The target is the plasmid maintenance system killer protein from the Terrabacteria group, or possibly one domain of it.

Target sequence: MEIIYDDNEVEKVFNDFEMMKRKKGAEITRKIKNRYDILVAAINFMEYLNITPGKPHALQQNRKGQYAVSVDKNKRLIIEPITDNNDLSPKALEKCEKVIIKGVIDYHGGKETTYIP

Starting minibinder sequence: NKQEEEDLEVYEDLLEELQIFQILFSQVVKRLKEVPEGDKEERAKLIKAIKIRAGIIKQLIFELKEQRKEMRRHRRERKGGGHNN

Predicted starting complex, target first:
């Protein structure tokens, strides 16, 4: 699929996995890269949701329209599908070929903190 | 031990990724068979996807082989107790 990044800082990190490995460690970088490679390879967002590891799920409230994919116990890759009229029905997601990578979020103790960028 | 657990986790992650891309490869081949011969744009898109996914599978197979070599090297170092060039 076509990948857009939320901002330049997210883009820099996802365009340099060696730098990510140096800053975040080899294990977490391997997980993130696995989720990323499948996202790039998937033909549409419904295929991605059906095949990716990490138990993808829709987010609510302040992140409505975004999806979380686990990369470890506490960290989630955050992805926003681009659809007409923010339609998140299965049929709309099957037509979705463009996504935004928002970053990686650390959920610890009920608090959300930015992990990447 | 800790090194063995880390080595196995790397290997299992590579194997899982290979299995996923094998499924993705099979799915795009199946879709290509269902697209009408006259739909040249959709067929070209699917052929490109097949080539990309085949390349990824080839790379993952190579990485699995390299990981097995590394795991054997770690076992020799642990049992031999020495290192030689």
């Amino acid at each position: 699929m076509e990948i857009i990044y939320d901002d330049n800082e997210v883009e820099k990190v996802f365009n340099d996995f060696e730098m990510m490995k140096r800053k975040k460690g080899a294990e977490i970088t391997r997980k993130i890269k696995n989720r990323y490679d499948i996202l790039v390879a998937a033909i549409n967002f419904m295929e991605y949701l059906n095949i990716t590891p990490g138990k993808p799920h829709a987010l609510q409230q302040n992140r409505k329209g975004q999806y979380a994919v686990s990369v470890d116990k506490n960290k989630r890759l955050i992805i926003e599908p681009i659809t007409d009229n923010n339609d998140l029905s299965p049929k709309a997601l099957e037509k979705c070929e463009k996504v935004i990578i928002k970053g990686v979020i650390d959920y610890h103790g009920g608090k959300e903190t930015t992990y990447i960028p | 031990n800790k090194q063995e657990e880390e080595d196995l986790e790397v290997y299992e992650d590579l194997l899982e990724e290979l299995q996923i891309f094998q499924i993705l490869f099979s799915q795009v081949v199946k879709r290509l068979k269902e697209v009408p011969e006259g739909d040249k744009e959709e067929r070209a898109k699917l052929i490109k996807a097949i080539k990309i996914r085949a390349g990824i599978i080839k790379q993952l197979i190579f990485e699995l082989k390299e990981q097995r070599k590394e795991m054997r090297r770690h076992r020799r170092e642990r049992k031999g107790g020495g290192h030689n060039n």

All structures and binding effects here are computed predictions, not experimental measurements.

The first mutant changes binder phenylalanine 21 to tyrosine and arginine 53 to glutamate, which is predicted to impair binding severely relative to the starting design, our initial baseline. Phe21, in the first helix, lies against target Asp37, Ile38 and Ala41. Arg53, in the second helix, touches target Ile43, hydrogen-bonds to the backbone of Ala41 and forms a salt bridge with Glu47. The mutant cannot be placed reliably on the target. Glutamate would bring a negative charge toward Glu47, and tyrosine would add a hydroxyl to a partly nonpolar contact, so either could be responsible.

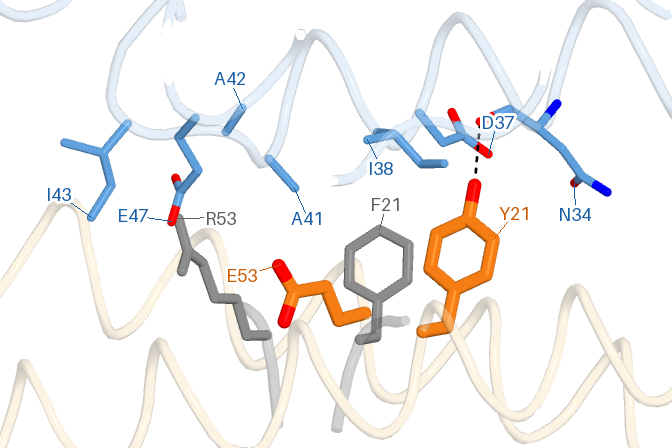
Phenylalanine 21 to tyrosine and arginine 53 to glutamate near target Asp37, Ile38, Ala41 and Glu47, with old side chains gray, new ones orange and target residues blue. Only one of the repeated predictions is pictured each time, with dashes for its possible hydrogen bonds; the text follows the consensus of the predictions, so the two can differ.

The binder with isoleucine 23 changed to valine is expected to bind less avidly than the baseline. Both side chains reach from the first helix to target Ile51, but valine is one carbon shorter and may cover it less fully. The salt bridge from binder Arg53 to target Glu47 also disappears, a reminder that a small substitution can have effects beyond its own site.

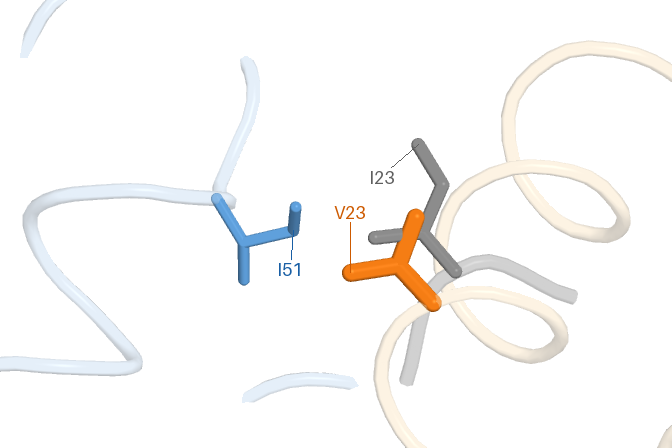
Isoleucine 23 to valine beside target Ile51.

With aspartate 13 changed to glutamine, predicted binding is much weaker than for the baseline. Asp13, in the first helix, forms salt bridges with target Arg30 and Lys31, whereas the mutant yields no trustworthy complex. Glutamine is both neutral and longer, so the inference is that this basic patch needs the charge of aspartate, its short reach, or both.

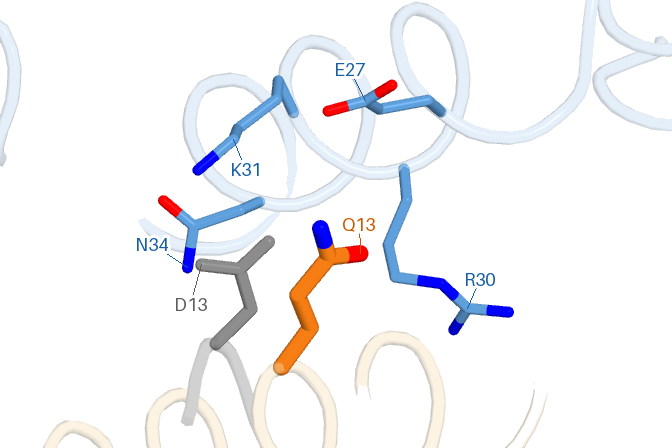
Aspartate 13 to glutamine near target Arg30, Lys31 and Asn34.

According to the prediction, the mutant combining glutamate 17 to serine with arginine 53 to tyrosine binds worse than the baseline. Glu17, in the first helix, rests against target Asn34, unfavorably close to the like-charged Asp37. Serine removes that charge and hydrogen-bonds to Asn34. Tyr53 touches target Ala41 but gives up arginine's backbone hydrogen bond and its salt bridge to Glu47. The binder shifts, and its Asp13 loses its salt bridge to target Lys31. The losses at position 53 may outweigh any relief at 17, though the pair does not separate them.

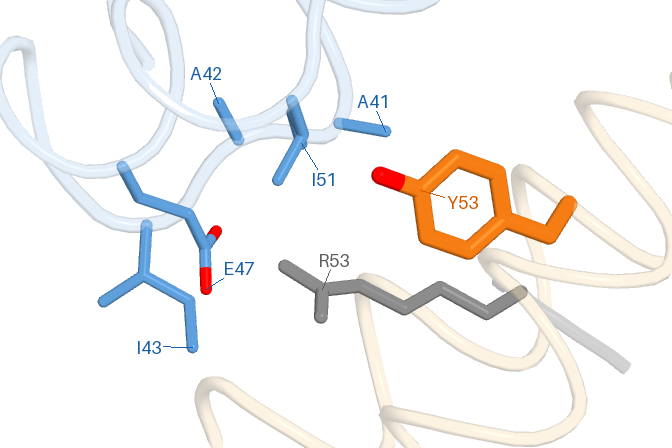
Arginine 53 to tyrosine near target Ala41, Ile43 and Glu47.

Next, valine 10 becomes alanine and glutamate 17 becomes asparagine, and the predicted affinity rises. Ala10, in the first helix, keeps valine's contact with target Arg30. Asn17 stays against target Asn34, adds a hydrogen bond to it and no longer presents a negative charge to Asp37. That relief is a plausible explanation, but neither substitution is tested alone. Although a few contacts lapse, including binder Glu16 with target Pro53 and binder Ile23 with target Ile51, this mutant becomes the baseline.

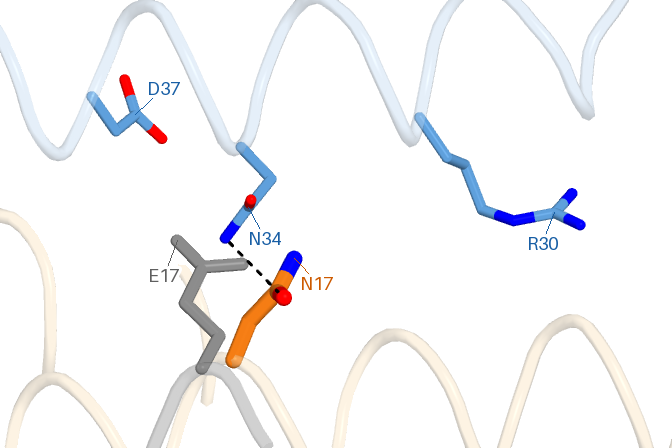
Glutamate 17 to asparagine near target Arg30, Asn34 and Asp37.

Changing asparagine 17 to leucine is predicted to improve binding greatly. Leucine cannot hydrogen-bond to target Asn34, but it stays in contact with that residue and also reaches Ile38. Burying nonpolar surface here seems to be worth more than the hydrogen bond, for which water competes. Nearby, binder Ile20 gains target Ile51, Glu16 regains Pro53 and Glu9 pairs with Lys31, while Phe21 leaves Asp37. The new baseline carries Ala10 and Leu17.

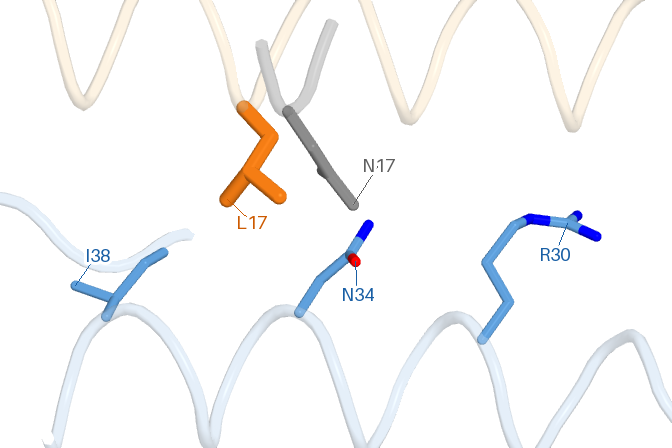
Asparagine 17 to leucine near target Asn34 and Ile38.

The binder with tyrosine 11 changed to leucine is expected to bind about as avidly as the baseline. This position is in the first helix, yet neither side chain makes lasting contact with the target. Belonging to the binding helix does not put a residue in the interface, and Tyr11 stays.

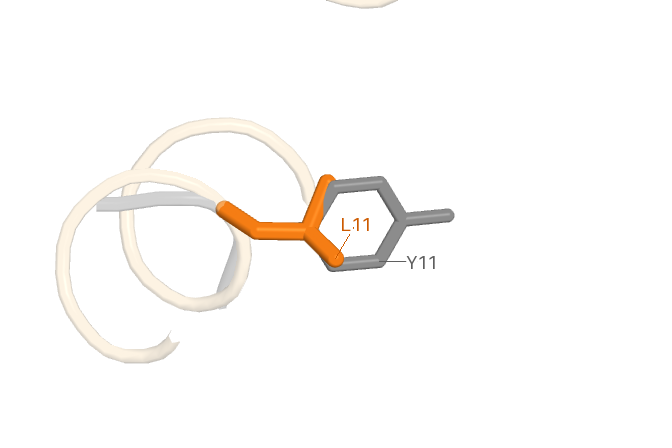
Tyrosine 11 to leucine, with no target residue close enough to draw.

With valine 35 changed to threonine, modelled binding is about the same as for the baseline. The substitution swaps a methyl for a hydroxyl in a binder loop, and neither residue engages the target consistently. There is apparently little to gain or lose, and the baseline is unchanged.

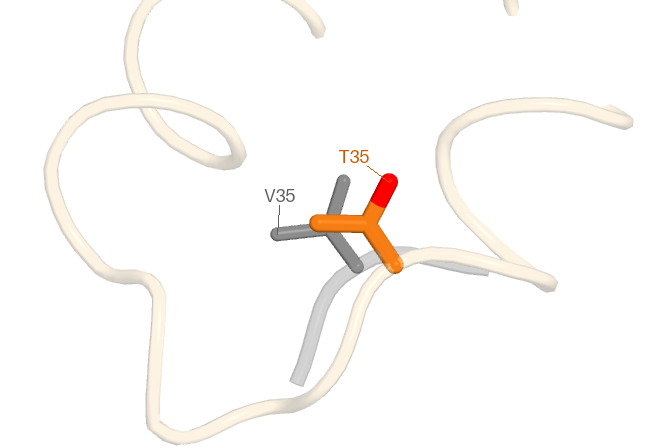
Valine 35 to threonine, with no target residue within drawing range.

According to the prediction, the glutamate 9 to threonine mutant binds much as the baseline does. Glu9, early in the first helix, forms a salt bridge with target Lys31 but also sits near the acidic Glu27. Threonine only grazes this patch, while binder Asp13 settles more closely against target Arg30. An attraction and a repulsion are removed together and may roughly cancel. Glu9 is retained.

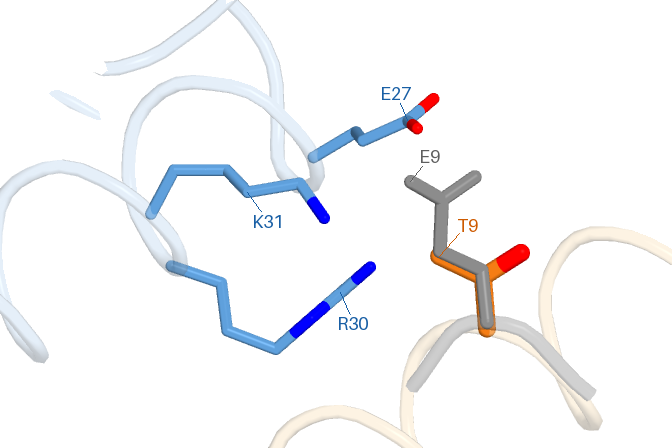
Glutamate 9 to threonine near target Glu27, Arg30 and Lys31.

When glutamate 16 becomes proline and phenylalanine 21 becomes leucine, the predicted affinity falls sharply. Pro16 loses glutamate's contact with target Pro53 and, having no backbone amide hydrogen, is likely to disturb the first helix. Leu21 only skims target Ile38 and Ala41, where the phenyl ring sat firmly. New contacts, such as binder Ile56 with target Asp37, evidently do not compensate. Both substitutions look costly, and their shares are unknown.

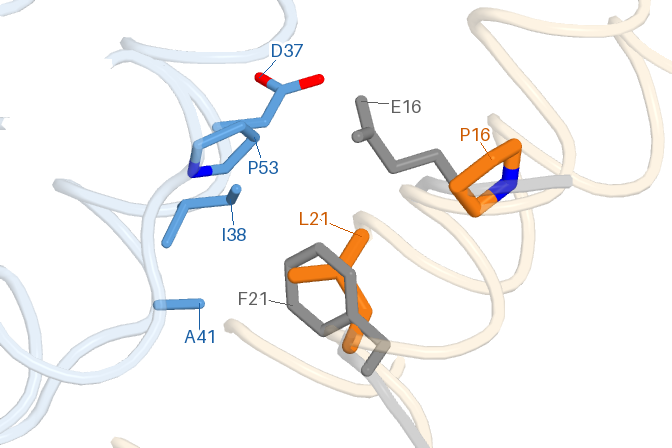
Phenylalanine 21 to leucine and glutamate 16 to proline near target Ile38, Ala41 and Pro53.

Changing leucine 17 to phenylalanine together with glutamine 27 to asparagine is predicted to impair binding severely. Phe17 keeps leucine's contacts with target Asn34 and Ile38 and adds Asp37. Position 27, further along the first helix, brushes target Glu47 both before and after. The contacts do not explain so large a loss. The ring may be too bulky or may hinder the hydration of Asp37, but a role for Asn27 cannot be excluded.

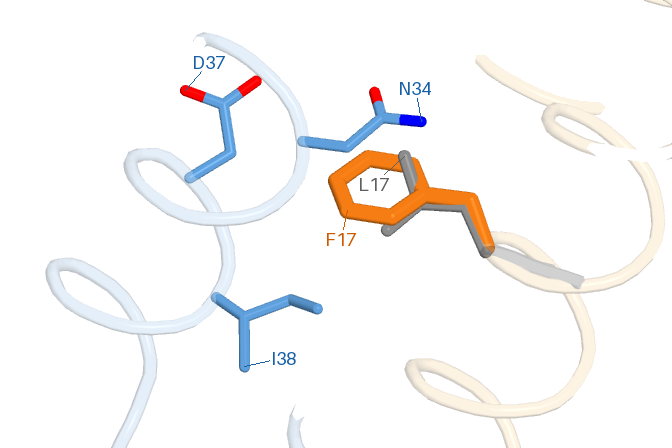
Leucine 17 to phenylalanine near target Asn34, Asp37 and Ile38.

The binder with glutamate 9 changed to lysine is expected to bind about as avidly as the baseline. Reversing the charge exchanges a salt bridge to target Lys31 for one to Glu27. Because the target offers both charges here, either sign finds a partner. Acidic, neutral and basic residues all fare alike, which suggests a permissive position, and the baseline keeps Glu9.

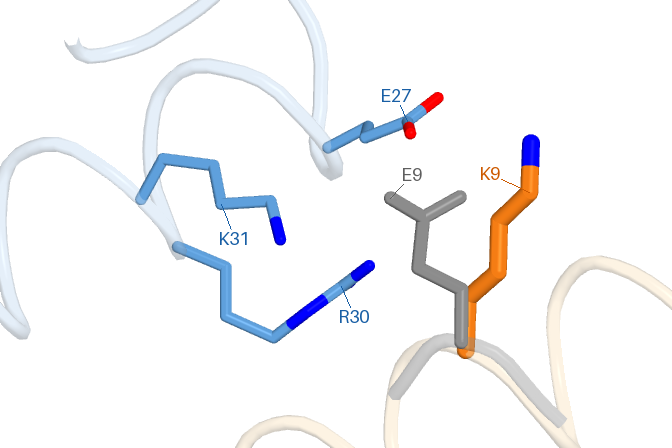
Glutamate 9 to lysine near target Glu27 and Lys31.

With leucine 17 changed to serine and valine 28 to phenylalanine, predicted binding is about the same as for the baseline. The binder, however, sits differently on the target. Ser17 leaves the Asn34 and Ile38 site that leucine occupied, hydrogen-bonds to the backbone of target Ile51 and touches Pro53. Position 28, in the first helix, has no persistent target contact in either form. Because the arrangement differs, the tie does not show that serine can do leucine's job at the original site. Neither substitution is kept.

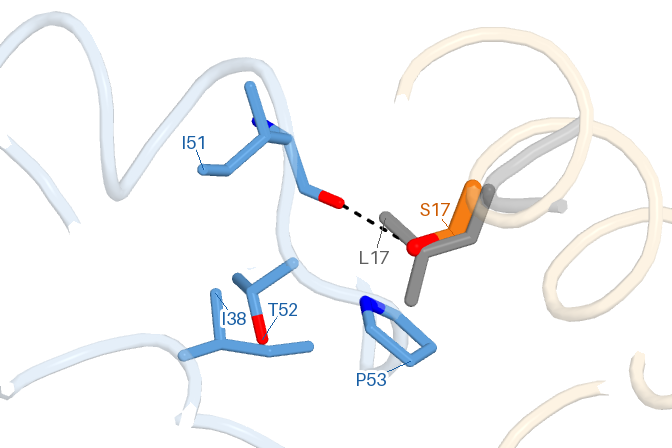
Leucine 17 to serine near target Ile38, Ile51 and Pro53, with the old binder laid onto the new pose.

According to the prediction, the mutant combining aspartate 13 to glutamate with glutamate 16 to aspartate binds far worse than the baseline. In the baseline, Asp13 pairs with target Arg30 and Lys31, and Glu16 leans on target Pro53. The mutant has no dependable placement, even though both charges are conserved. Side-chain length therefore seems to matter at one or both positions. Glutamate at 13 shares the extra methylene of the earlier glutamine, while aspartate at 16 may fall short of Pro53 and is less suited to a helix.

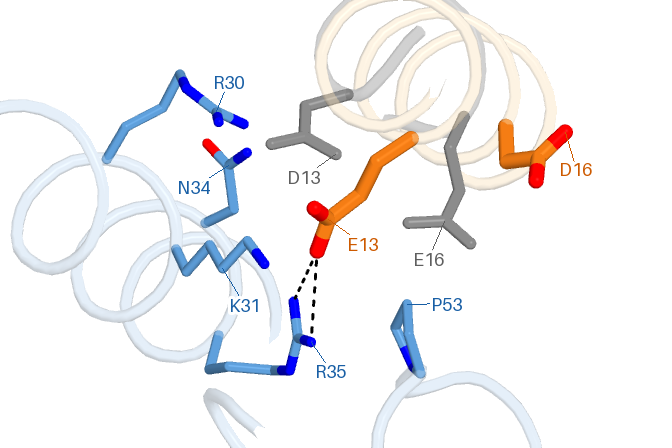
Aspartate 13 to glutamate and glutamate 16 to aspartate near target Arg30, Lys31 and Pro53.

When isoleucine 23 becomes proline, the predicted affinity falls steeply. The contact from this position to target Ile51 vanishes. Binder Ile20 also loses target Ile38 and Ile51, and Glu16 loses Pro53, while Ile52 and Ile56 of the second helix come against target Ala41. Losses spread along the first helix are what one would expect if proline distorts it.

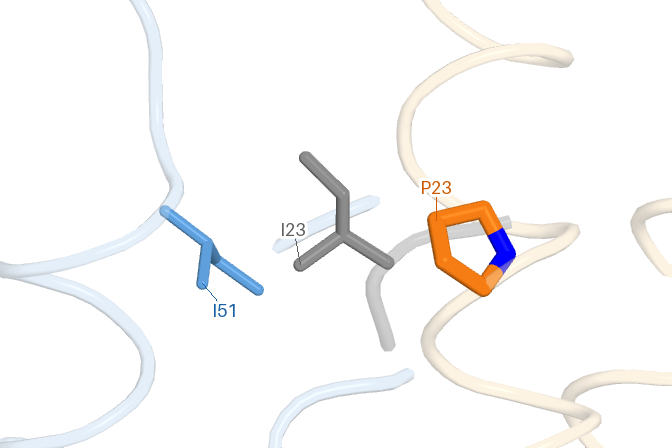
Isoleucine 23 to proline beside target Ile51.

Changing aspartate 13 to serine together with leucine 46 to tyrosine is predicted to impair binding. Ser13 hydrogen-bonds to target Asn34 but gives up the salt bridges to Arg30 and Lys31. Binder Glu9 switches from target Lys31 to Arg30, and Ile20 loses Ile51. Position 46, in the second helix, has only glancing contact with target Ile43 as either residue. The lost charge at 13 is the likelier cause, though it is not isolated.

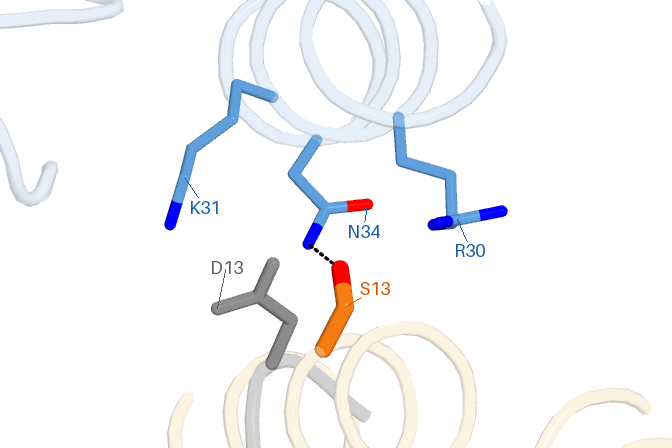
Aspartate 13 to serine near target Arg30, Lys31 and Asn34.

The best design overall is the baseline carrying valine 10 to alanine and glutamate 17 to leucine. It is predicted to bind far better than the starting design, with a confidently modelled interface.

Final sequence: NKQEEEDLEAYEDLLELLQIFQILFSQVVKRLKEVPEGDKEERAKLIKAIKIRAGIIKQLIFELKEQRKEMRRHRRERKGGGHNN

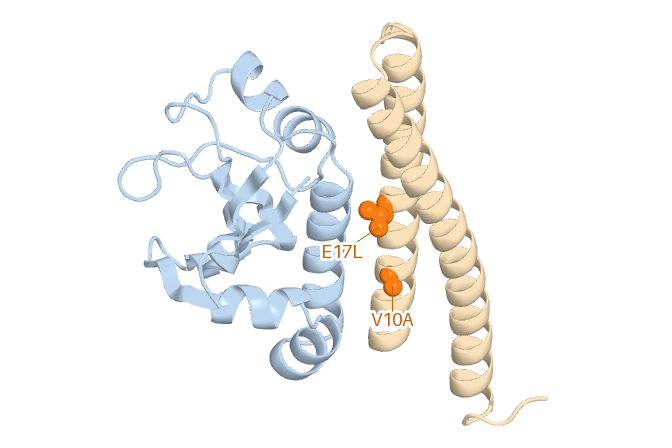
The final complex, with the target pale blue, the binder pale orange and the side chains that differ from the start as orange spheres.

Against this target, the predictions favor an unbroken first helix that lays nonpolar side chains across target Ile38, Ala41, Ile51 and Pro53. Binder Ile20, Phe21, Ile23 and Leu24 supply that surface, with isoleucine preferred to valine at 23. Position 17 does best in this pose with a medium-sized aliphatic residue, leucine, against target Asn34 and Ile38.

Around this core, the predictions favor a short acidic side chain, Asp13, for target Arg30 and Lys31, with binder Glu16 reaching target Pro53. From the second helix, Arg53 engages target Glu47 and the backbone of Ala41, and Lys45 pairs with target Glu97, although Lys45 is never varied. Alanine suffices at 10, and positions 9, 11 and 35 tolerate the substitutions tried.

The predictions argue against proline in the binding helix, lengthening or neutralizing Asp13, and a negative charge near target Asp37. Replacing Phe21 or Arg53, or putting an aromatic ring at 17, also looks unfavorable, though that evidence comes only from paired substitutions.